# Reshaping a nanobody against a Flavobacteriaceae HPt domain

The nanobody covers a largely helical surface of an HPt domain-containing protein from Flavobacteriaceae, where hydrophobic side chains lie among charged and polar ones. Every structure and outcome here is computed, and none has been confirmed by experiment.

Target sequence: MKEQPTVTEINKICGDNLNYRERLILVIKNELISEVEVYKKNISMENYIECAENVHKLKHKISVLGLEKSYELAVLFEQDLRNSDLKRKNDFDKILKSMLIFTSQL

Starting nanobody: QVQLVESGGGLVQAGGSLRLSCAASGRTSGIKIMGWFRQAPGKERDIVAAIFSFIDFIYYADSVKGRFTISRDNAKNTVYLQMNSLKPEDTAVYYCNAQYVSPVTGEIVSSWGQGTQVTVSS

Numbering runs sequentially along each chain, without an antibody scheme. All replacements are in the binder's CDR loops, and each design is compared with the working design, the best so far.

## F54L+Y59H

What would you expect F54L+Y59H to do to binding?

Prediction: Probably weaken it, so the starting sequence remains the working design. In CDR2, F54 lies against target I13, L24 and V64, whereas leucine reaches only V64. H59 still touches target R23 but lacks the tyrosine's hydrogen bond. Reduced hydrophobic coverage is a plausible cause, though the replacements are not tested separately.

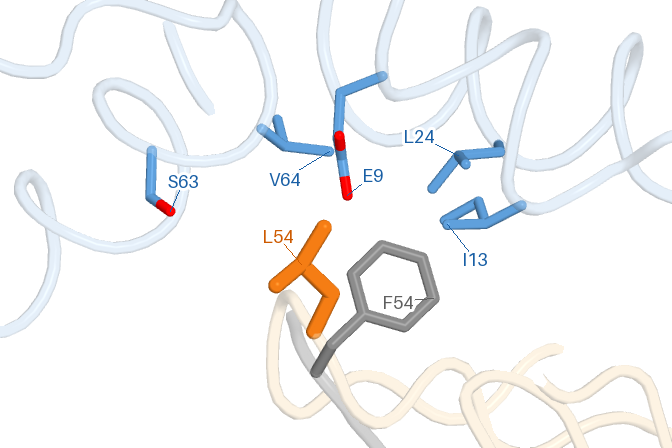
F54L near target I13, L24 and V64, with the old side chain gray, the new one orange and target residues blue. Throughout, dashed lines are the polar contacts of just the one model drawn; the discussion ignores those that don't recur across predictions.

## I55V+F57H+Y59T

Is I55V+F57H+Y59T likely to harm binding?

Prediction: No, it is likely neutral, and the working design stands. In CDR2, V55 trades target L24, I28 and H60 for V64, while H57 keeps target V27 and adds E31. T59 touches target R23 without hydrogen bonding to it. New contacts, including those of binder I47 and F52 with R23, may offset the losses.

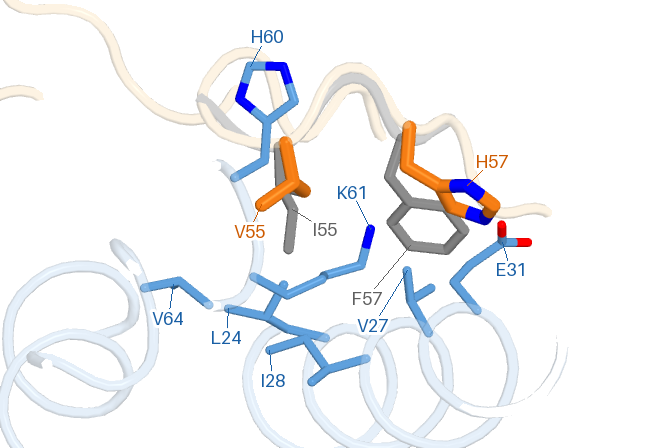
I55V and F57H near target L24, V27, E31 and V64.

## F52Y+Y59L

How does F52Y+Y59L fare against the working design?

Prediction: It fares worse and is dropped. Y52, in CDR2, keeps the phenylalanine's contacts with target Y20 and L24 and adds a hydrogen bond to the Y20 backbone. L59 touches target R23 but loses its hydrogen bond. The contacts alone do not explain the decline.

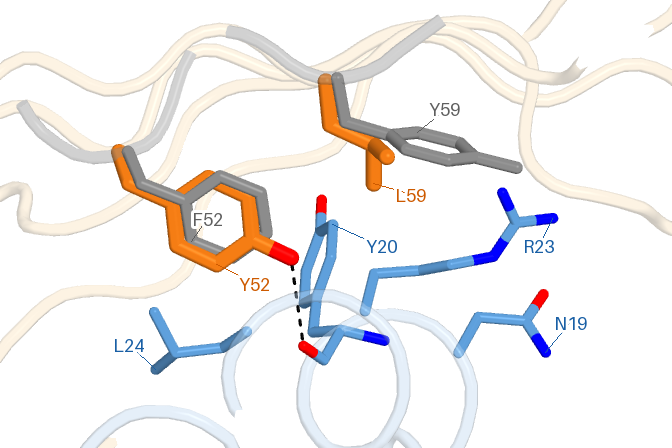
F52Y and Y59L near target Y20, R23 and L24.

## I33T+F52L+Y59N

What would I33T+F52L+Y59N do to binding strength?

Prediction: Probably weaken it greatly, so it is discarded. Before replacement, I33 in CDR1 touches target I13 and Y20, F52 touches Y20 and L24, and Y59 bonds to R23. The variant has no reliable modelled placement. Smaller or more polar side chains may leave too little hydrophobic surface around target Y20.

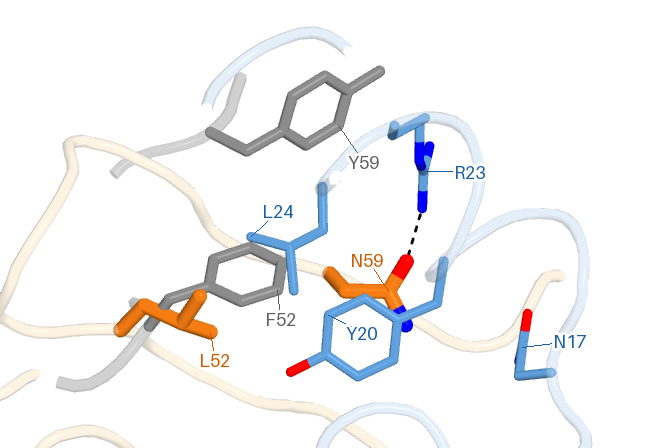
F52L and Y59N with target Y20, R23 and L24.

## Y59F+V104N+T105G

Is Y59F+V104N+T105G likely to be harmful?

Prediction: No, it is likely beneficial and becomes the working design. F59 gives up the hydrogen bond to target R23 but rests against N19, Y20 and R23. In CDR3, position 104 has no lasting contact before or after, while G105 grazes target E68, which threonine did not.

The nanobody also shifts. Binder F54 gains target H60 and the D56 backbone bonds to target E31, while I33 and F37 leave target Y20. The gain may come from this repositioning rather than from any one side chain.

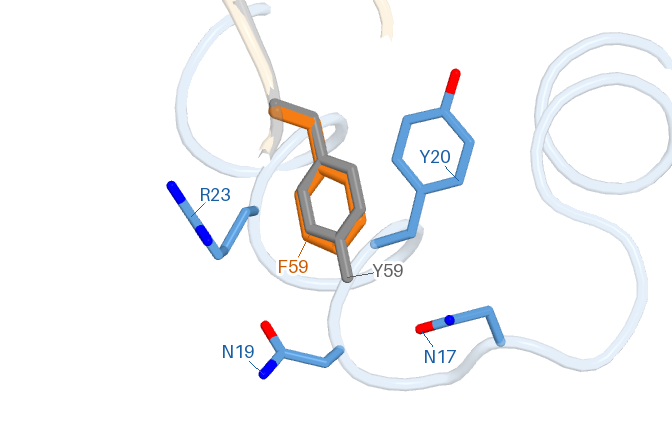
Y59F near target N19, Y20 and R23, with the old binder laid onto the new pose.

## I55M+E107Q

How does I55M+E107Q compare with the working design?

Prediction: It fares better, and both replacements are carried forward. In the shifted pose, I55 touches target V27, E31 and K61, whereas M55 covers L24, V27, I28 and E31. A longer, flexible side chain may suit this hydrophobic stretch. In CDR3, E107 skims target E9 and K12, and Q107 only E9. Removing a negative charge near E9 could also contribute.

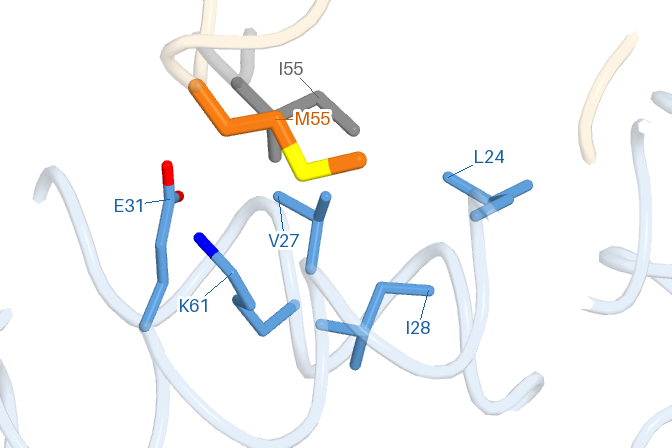
I55M near target L24, V27, I28 and E31.

## M55I+F59Y+G105T

What effect would you expect from M55I+F59Y+G105T?

Prediction: Probably much weaker binding, so these reversions are rejected. I55 keeps target L24 and gains H60 but leaves V27, I28 and E31. Y59 recovers its bond to target R23 while losing N19 and Y20. The backbone of G105 bonds to target S63 in the working design, but T105 makes no lasting contact. The pose shifts, and starting contacts such as binder F37 with target Y20 return.

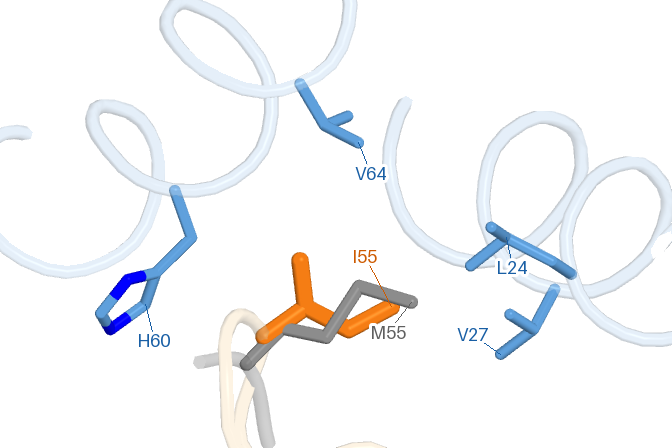
M55I near target L24, V27 and H60, with the old binder laid onto the new pose.

## A50L+F52S

Is A50L+F52S likely to hurt binding?

Prediction: Yes, severely, and it is set aside. In CDR2, A50 grazes target Y20 and F52 covers Y20 and L24. The variant binds in a different modelled pose, with S52 making no lasting contact and L50 meeting target I101, outside the original site. Losing the ring, adding bulk beside it, or both may disrupt the fit around Y20.

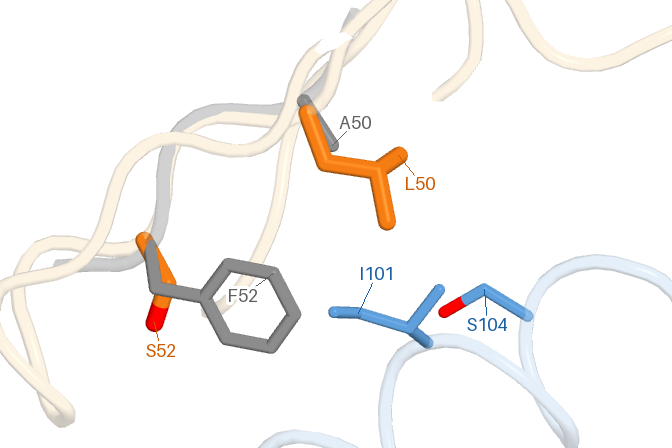
F52S and A50L with target I101 and S104, the old binder laid onto the new pose.

## F52R+G105Q

How does F52R+G105Q fare against the target?

Prediction: Far worse than the working design, which is retained. No trustworthy pose emerges, so the new contacts are unknown. Arginine puts a charge where F52 met target Y20 and L24, and glutamine replaces the glycine bonded to target S63. The charge seems a poor match for a hydrophobic patch, but its effect is not isolated.

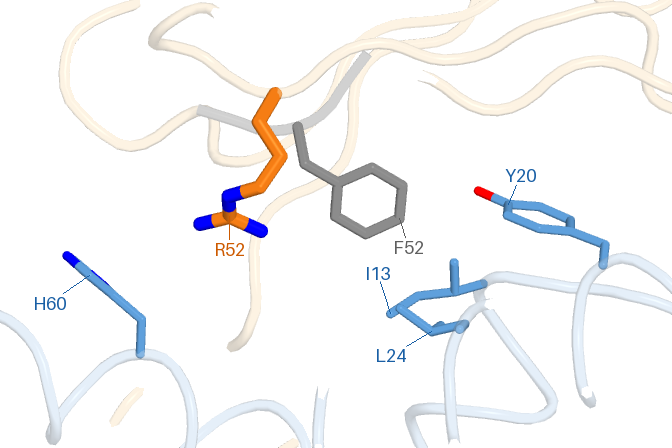
F52R near target Y20 and L24, with the variant laid onto the earlier design's pose.

## N104T+G105T

What would N104T+G105T do to binding?

Prediction: Probably weaken it sharply, so neither replacement is kept. In the working design, N104 hydrogen bonds to target E68 and the G105 backbone to S63. Neither threonine holds a contact. The pose shifts much as it does with M55I+F59Y+G105T, suggesting that the shared, branched T105 disfavors this CDR3 arrangement.

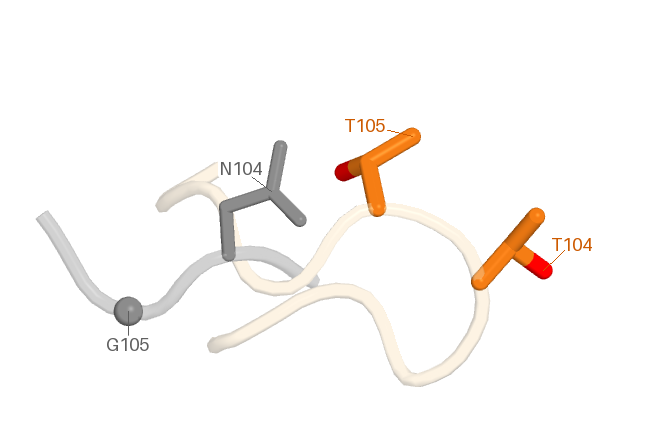
N104T and G105T, with the old binder laid onto the new pose and no target residue close enough to draw.

## F52P+F59P+Q107L

Is F52P+F59P+Q107L likely to be detrimental?

Prediction: Yes, strongly, and the working design is unchanged. No dependable pose is found. The replacements remove rings that cover target N19, Y20, R23 and L24, along with a glutamine that skims E9. Proline also restricts the backbone and lacks an amide hydrogen, so it may distort CDR2.

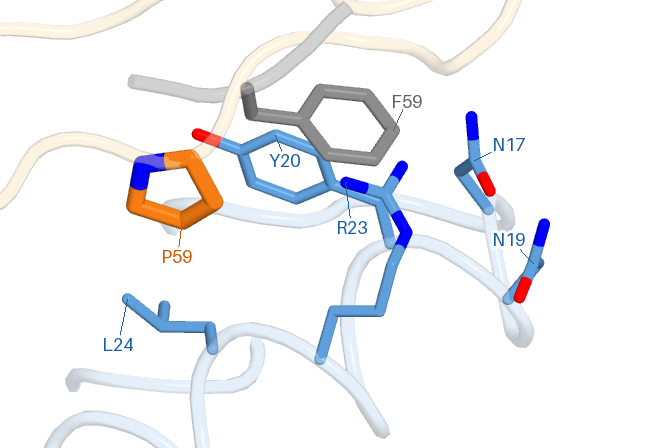
F59P with target N19, Y20 and R23.

## V101I+G105K+Q107E

How does V101I+G105K+Q107E measure up?

Prediction: It fares better and becomes the working design. In CDR3, I101 sits firmly against target S63, which valine only brushed. K105 loses glycine's bond to S63 but lies lightly against target E68, Y71 and E72, where its positive charge may suit the glutamates. E107 grazes target E68, whereas glutamine grazed E9.

The backbones of binder G106 and P103 gain bonds to target S63 and Y71 respectively, while M55 trades target L24 for K61. A better-seated CDR3 may explain the improvement.

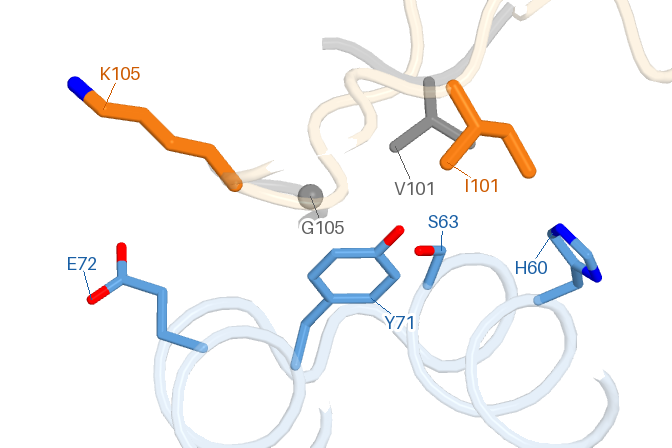
G105K and V101I near target S63, Y71 and E72.

## F54S+K105R+I108V

What would you expect of F54S+K105R+I108V?

Prediction: Probably a large loss of binding, so it is not adopted. S54 keeps target H60 but loses V64. R105 skims only target E68, leaving Y71 and E72. In CDR3, V108 keeps target E9 but exchanges S63 and V64 for I13. Both smaller side chains withdraw from V64, which may be the main cost.

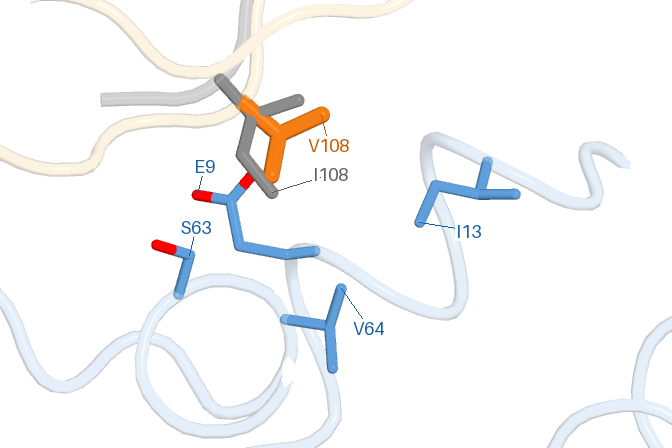
I108V near target E9, I13, S63 and V64.

## F54N+F57V+Q99F

Is F54N+F57V+Q99F likely to impair binding?

Prediction: Yes, greatly, and it is discarded. N54 loses the ring's hold on target H60 and V64. F57 spans target Y20, R23, L24 and V27, but valine merely brushes R23. In CDR3, F99 presses against target K12 and I13, where glutamine only skimmed I13. That gain apparently cannot replace the CDR2 rings.

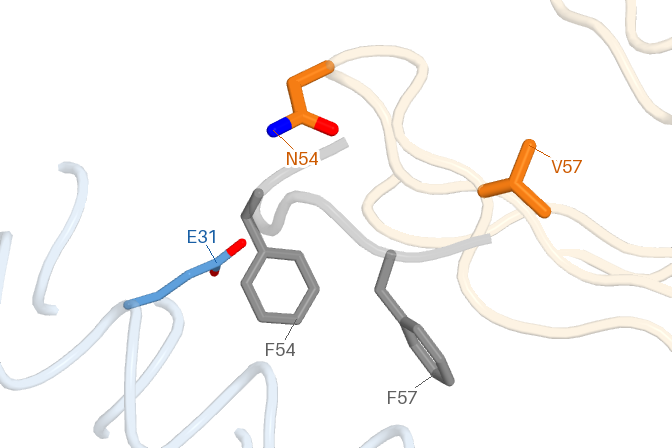
F57V and F54N with target E31, the old binder laid onto the new pose.

## N104S+I108A

How does N104S+I108A fare beside the working design?

Prediction: Far worse, and it is dropped. N104 lightly touches target Y71, E72 and V75, while serine holds no contact. I108 rests on target E9, S63 and V64, whereas alanine only grazes K12, I13 and G15 in a different pose. Isoleucine's bulk may help hold CDR3 in place.

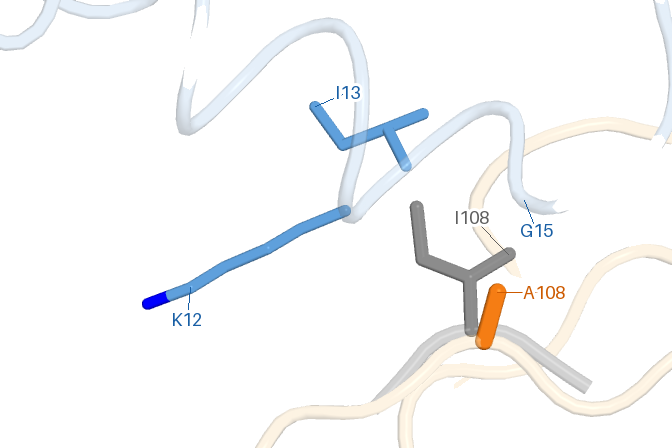
I108A near target K12, I13 and G15, with the old binder laid onto the new pose.

## I101L+K105G+G106S

What would I101L+K105G+G106S do to binding strength?

Prediction: Probably weaken it, so the working design stays. L101 keeps target S63, while G105 skims S63 in place of E68, Y71 and E72. S106 touches target E68 but loses glycine's backbone bond to S63. Binder P103 also loses its bond to target Y71, suggesting a less securely held loop.

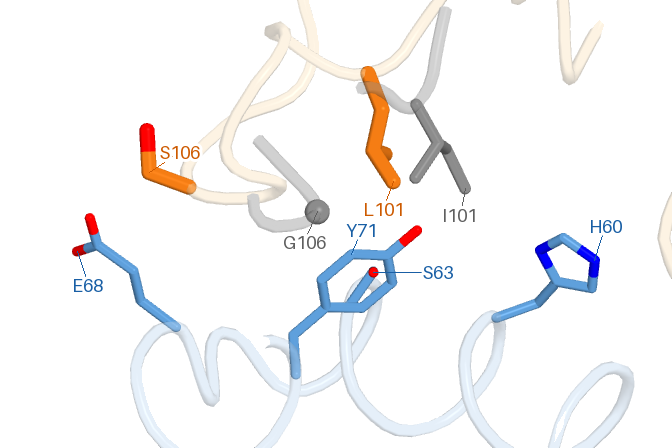
I101L and G106S near target S63, E68 and Y71.

## The resulting design

The best design carries I55M+Y59F+V101I+V104N+T105K, with E107 back to its starting identity. It is predicted to bind far better than the start, with a confidently modelled interface.

Final nanobody: QVQLVESGGGLVQAGGSLRLSCAASGRTSGIKIMGWFRQAPGKERDIVAAIFSFMDFIFYADSVKGRFTISRDNAKNTVYLQMNSLKPEDTAVYYCNAQYISPNKGEIVSSWGQGTQVTVSS

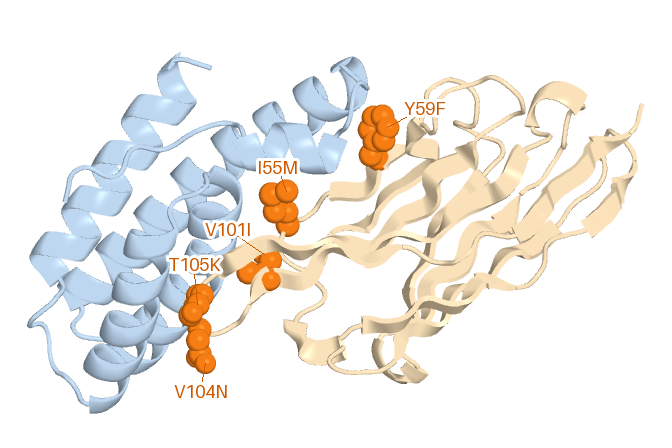
The whole final complex, with the target pale blue, the binder pale orange and side chains that differ from the start as orange spheres.

## What this target wants

The predictions favor a broad hydrophobic CDR2 face. Binder F52, F57 and F59 surround target Y20, F54 covers target H60 and V64, and flexible M55 reaches target V27, I28 and E31. A hydrogen bond from position 59 to target R23 appears dispensable.

In CDR3, they favor isoleucine at 101 and 108 against target S63, N104 and K105 near the acidic E68 and E72 region, and glycine at 106. Backbone bonds to target S63 and Y71 appear to secure this loop.

They disfavor replacing F52 or F54, shrinking I108, putting proline in CDR2, and placing threonine at 105. Because every design combines replacements, these preferences for individual positions remain inferences.